# Mutating a nanobody against a bacterial Big-1 domain-containing protein

Target, a bacterial Big-1 domain-containing protein (possibly just one domain of it): MVTVQVRWKGSNQPVKGSRVALGFDGLDRGVTSPQYTDSNGEARFSGSGTGEVYVDGTTRYTGRLDGRIVVYIPGP

Starting nanobody: EVQLQESGGGLVQAGGSLRLSCAASGSVGFIPFMGWYRQAPGKQREVVAVISSSGSADYVDSVKGRFTISRDNAKNTVYLQMNSLKPEDTAVYYCNVIIFRGGPSQEWGKGTLVTVSS

The site combined a target loop carrying D25, G26, L27, R29 and V31 with neighbouring strands carrying R19, E52 and Y54. The nanobody met it with all three CDRs and some framework. Numbering is sequential along each chain, rather than following an antibody scheme.

Nothing here was measured: the structures were computed, and every binding outcome was inferred from them. Each variant was built on and compared with the template, the best design up to that point.

## The central loop and the sheet beside it

F33Y, in CDR1, was predicted to be damaging. The phenylalanine had packed against target G23, R29 and V31. Tyrosine kept that packing and added hydrogen bonds to the backbone of G23 and F24, so the contacts alone did not explain the loss. Possibly those bonds did not repay the cost of stripping water from the hydroxyl.

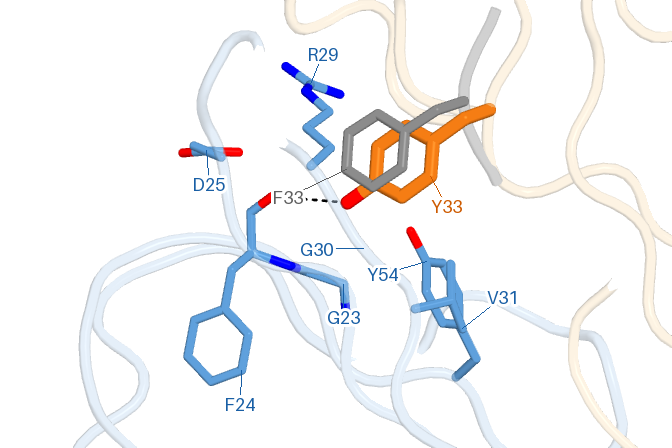
F33Y near target G23, F24, R29 and V31, with the old side chain gray, the new one orange and the target blue. In every panel, a dashed line is a polar contact in that particular model; a bond that most other predictions lack is treated as absent in the text.

Combining V50L in CDR2 with I98P in CDR3 was predicted to be severely damaging. V50 had rested on target L27 and R29, and I98 on R29 and V31, but the variant could not be placed with confidence. Leucine is bulkier than valine and proline constrains the backbone, so either could have disturbed the fit.

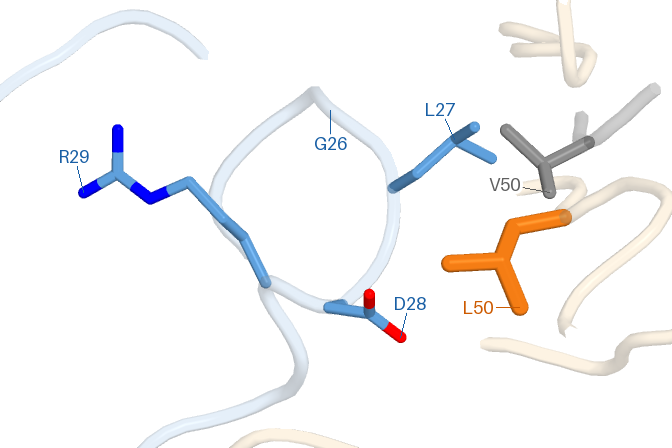
V50L beside target L27 and R29.

I98P with P104V, both in CDR3, was predicted to be damaging. P98 reached target V31 but not R29, while V104 gave up the original proline's hold on V31, T32 and S33. Nanobody Y37 and V50 also lost touch with R29, suggesting a general loosening around the loop.

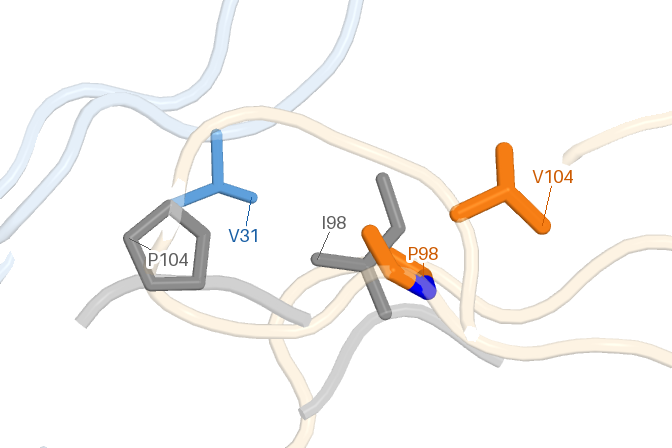
I98P and P104V near target V31, with the old binder overlaid on the new pose.

The CDR1 mutation F30N was predicted to be damaging. The ring had lain against target Y54 and G57, and no reliable pose emerged without it. A small polar amide was probably a poor substitute for covering that surface.

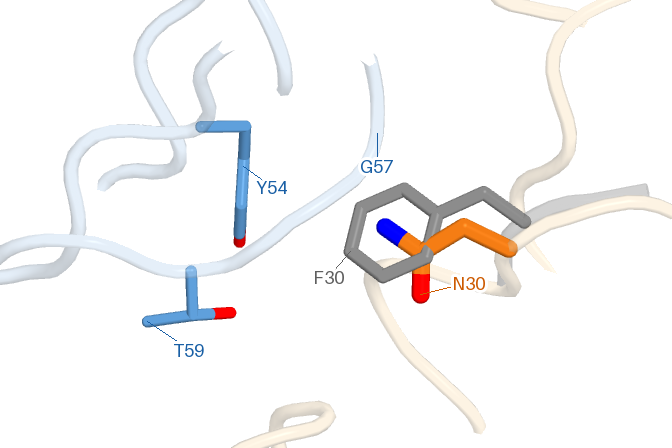
F30N near target Y54 and G57, with the variant overlaid on the template's pose.

For V50E, the prediction was severely damaging, again with no trustworthy pose. Target R29 might look like a partner for glutamate, but the valine had also packed on L27. Putting a charge against that hydrophobic side chain was plausibly too costly.

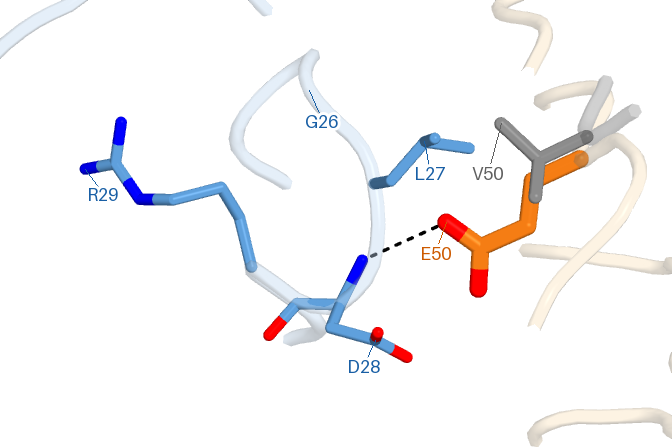
V50E beside target L27 and R29.

## CDR2, CDR3 and the flanks of the site

S56R in CDR2 together with F100L in CDR3 was predicted to be strongly advantageous. The serine had only grazed target D25, whereas arginine formed a salt bridge with it and packed on E52, suiting this acidic flank. Leucine kept the phenylalanine's packing on target V31 and P34 but released R19 and A21, and the backbone of nanobody R101 and G102 now hydrogen-bonded to R19. The smaller side chain may have let CDR3 settle closer, though neither mutation was tried alone. This variant became the template.

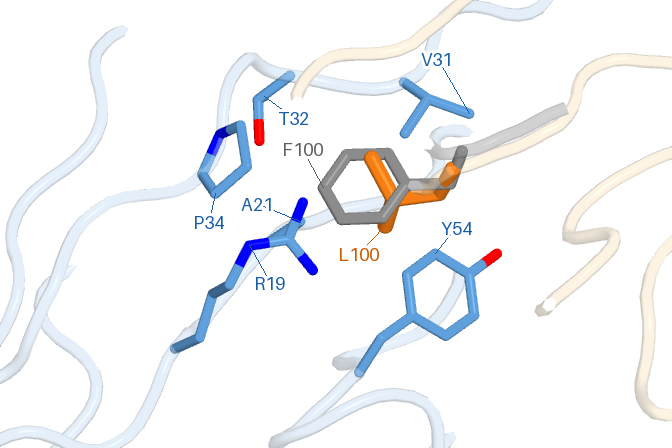
F100L among target R19, A21, V31 and P34.

F33Y paired with the CDR2 mutation S52R was predicted to be severely damaging. Nanobody S52 had hydrogen-bonded to target E52; arginine instead packed against it, forming a salt bridge with D25 and a hydrogen bond to the G26 backbone. Y33 bonded to the target F24 backbone, but both it and V50 lost their packing on R29. The new polar contacts apparently did not compensate.

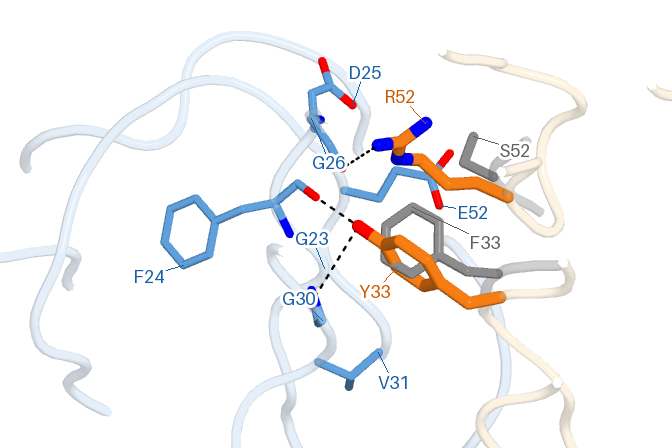
F33Y and S52R near target F24, D25, G26 and E52.

S54N in CDR2 plus R101Y in CDR3 was also predicted to be severely damaging. Asparagine kept the backbone hydrogen bond to target E52 but traded the serine's side-chain bond for one to T62. Y101 lost the backbone bond to target R19. Both flanks changed, so the blame could not be divided.

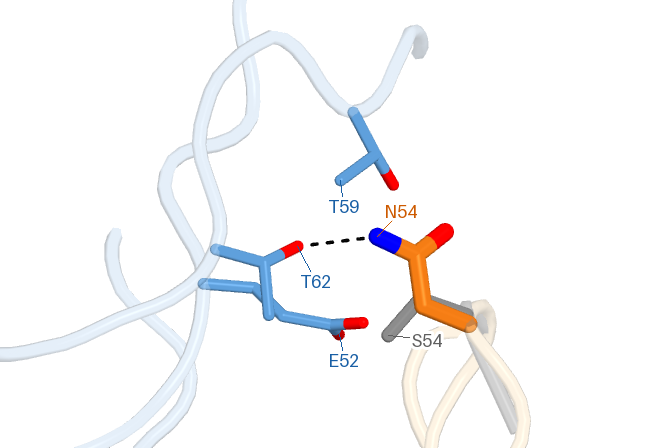
S54N near target E52, T59 and T62.

Joining F30N to the CDR3 mutation G102R gave a variant predicted to be severely damaging. N30 contacted target G57 and bonded to its backbone, but left Y54. R102 lost the glycine's backbone bond to R19, perhaps because the turn needed glycine's flexibility. Nanobody L100 also shifted from target V31 toward A21 and Y54, and S52 let go of E52.

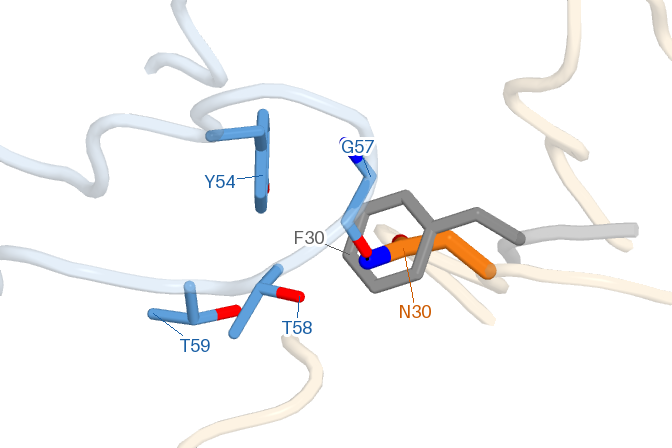
F30N near target Y54 and G57.

Two conservative mutations, I98L and R101K, were together predicted to be damaging. Leucine packed on target V31 as isoleucine had, but K101 no longer made the backbone bond to R19. Keeping the positive charge was thus not enough to preserve that bond in this variant.

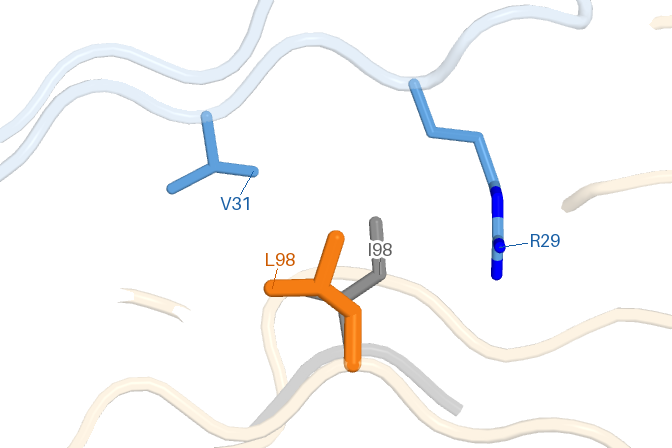
I98L near target R29 and V31.

## Around target V31 and E52

Tried alone on the current template, F33Y was again predicted to be damaging. As before, it retained the packing on target G23, R29 and V31 and bonded to the G23 and F24 backbone. Extra hydrogen bonds did not make a better design on either background.

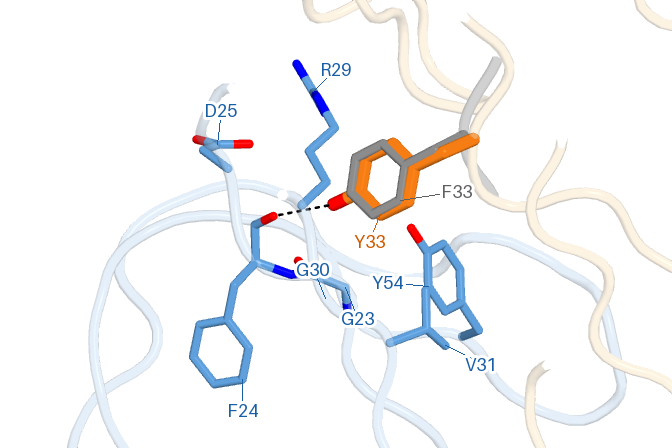
F33Y beside target G23, F24, R29 and V31.

S52R with R56Y was predicted to be severely damaging. R52 exchanged the serine's bond to target E52 for bonds to the F24 and G30 backbone, and Y56 merely packed on D25 where there had been a salt bridge. Nanobody F33 lost its seat on target G23, R29 and V31, possibly crowded out by the long arginine.

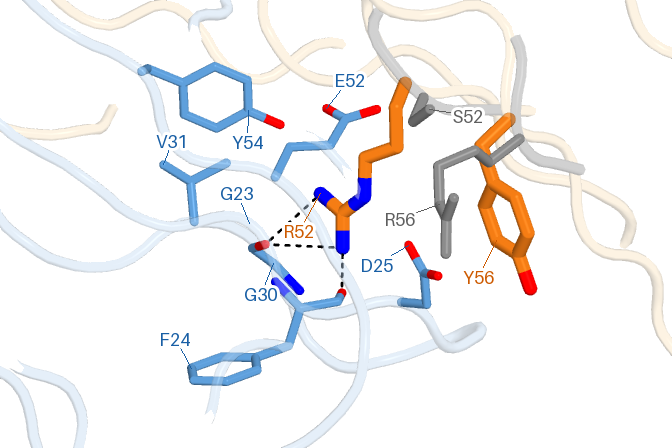
S52R and R56Y near target F24, D25, G30 and E52.

On its own, L100Q was predicted to be severely damaging. Glutamine bonded to the target T32 backbone but abandoned the leucine's packing on V31 and P34, and the bonds from nanobody R101 and G102 to R19 disappeared. This suggested that hydrophobic packing at position 100 helped position the neighbouring backbone.

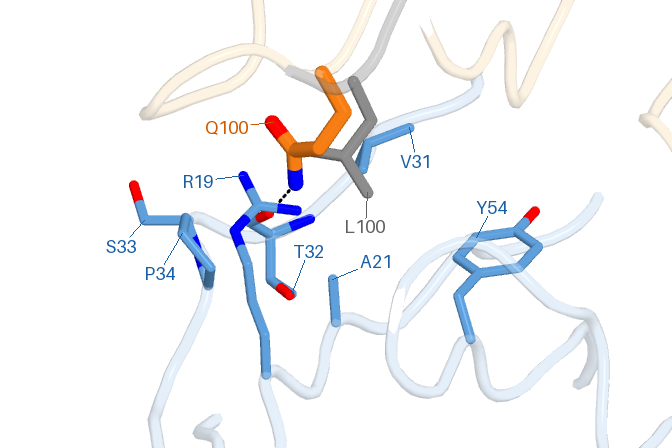
L100Q near target R19, V31, T32 and P34.

The prediction for F33I with I98N was damaging. I33 packed on target G30 and V31 but lacked the ring's reach to G23 and R29. N98 only brushed V31, and nanobody P104 lost contact with it too, leaving that hydrophobic side chain less well covered.

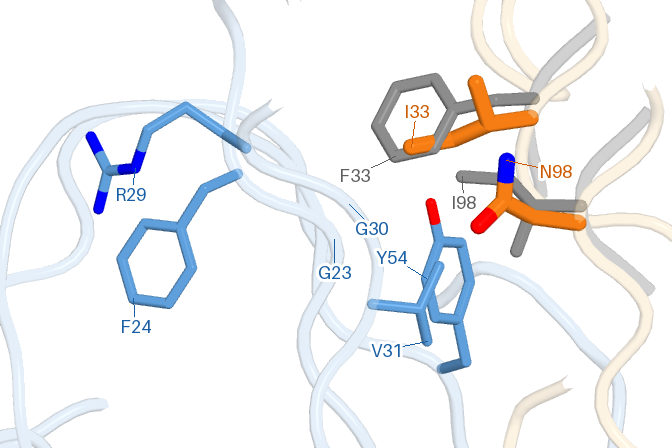
F33I and I98N near target G23, R29, G30 and V31.

S52G and P104E were jointly predicted to be damaging. Glycine had no hydroxyl to offer target E52, and glutamate only skimmed V31 and T32, where proline had packed. Nanobody S53 and S54 picked up contacts with E52, apparently without making up the difference.

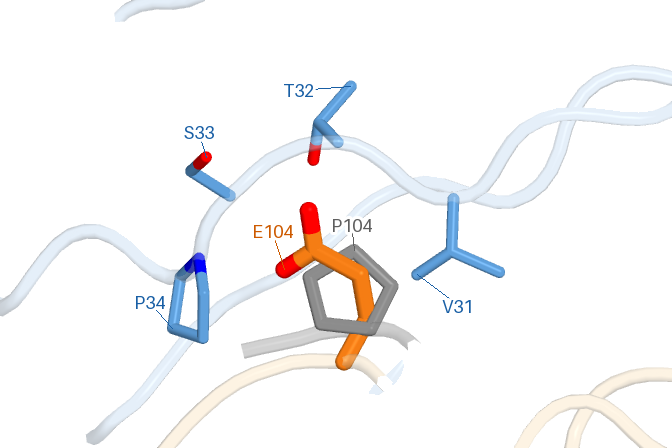
P104E near target V31, T32 and S33.

## Around target R29

F33D with L100M was predicted to be damaging. Aspartate formed a salt bridge with target R29 but surrendered the ring's packing on G23 and V31. The more flexible methionine made only glancing contact with V31 and P34. The charge pair seemed a poor exchange for the lost packing.

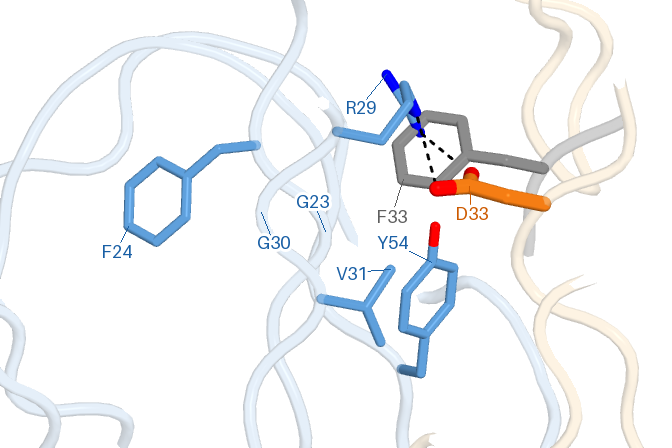
F33D near target G23, R29 and V31.

Q106D, in CDR3, was predicted to be advantageous. Glutamine had made no consistent target contact, whereas aspartate formed a salt bridge with R29. Nanobody F33 extended its packing to target F24 and D25, although V50 lost contact with R29 and R56 with E52. Unlike the acids at positions 33 and 50, this one replaced no packing residue, which probably explained the gain. It was carried forward.

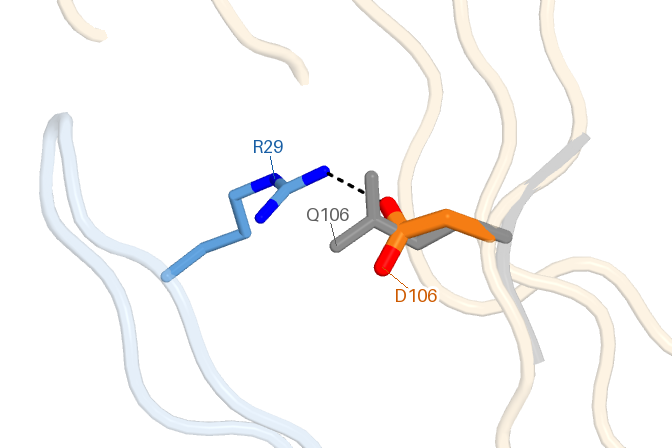
Q106D beside target R29.

## The whole interface

The best design carried S56R, F100L and Q106D. It was predicted to be much better than the start, with a confidently modelled interface.

Final nanobody: EVQLQESGGGLVQAGGSLRLSCAASGSVGFIPFMGWYRQAPGKQREVVAVISSSGRADYVDSVKGRFTISRDNAKNTVYLQMNSLKPEDTAVYYCNVIILRGGPSDEWGKGTLVTVSS

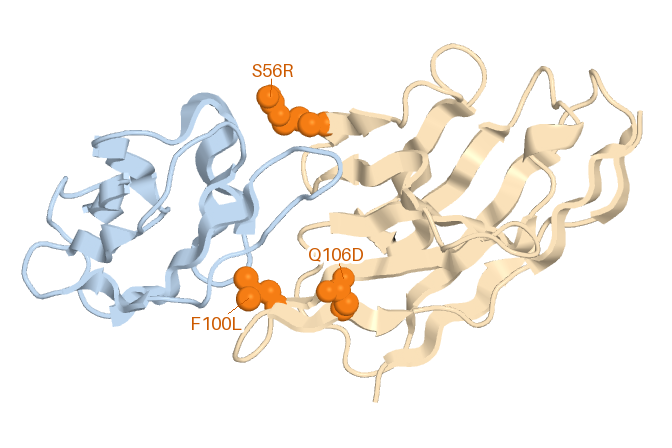
The final complex, with the target pale blue, the binder pale orange and the side chains that differ from the start as orange spheres.

The predictions favored a nonpolar centre: nanobody P32, F33, I98, L100 and P104 around target V31, V47 and V50 on L27, and F30 on Y54. Around it, they favored small hydroxyl side chains at nanobody positions 52 to 54 for target E52, arginine at 56 for D25, and aspartate at 106 joining Y37 and N96 at R29. Nanobody D58 bonded to the target G26 backbone, and R101 and G102 held R19 through their own backbone. Several of these preferences rested on paired mutations or on contacts alone.

The predictions disfavored polar or charged replacements for packing residues, even a single hydroxyl added to F33, along with variants that put bulk at position 52 or disturbed the CDR3 turn. They favored complementary charges at positions that had previously contributed little contact.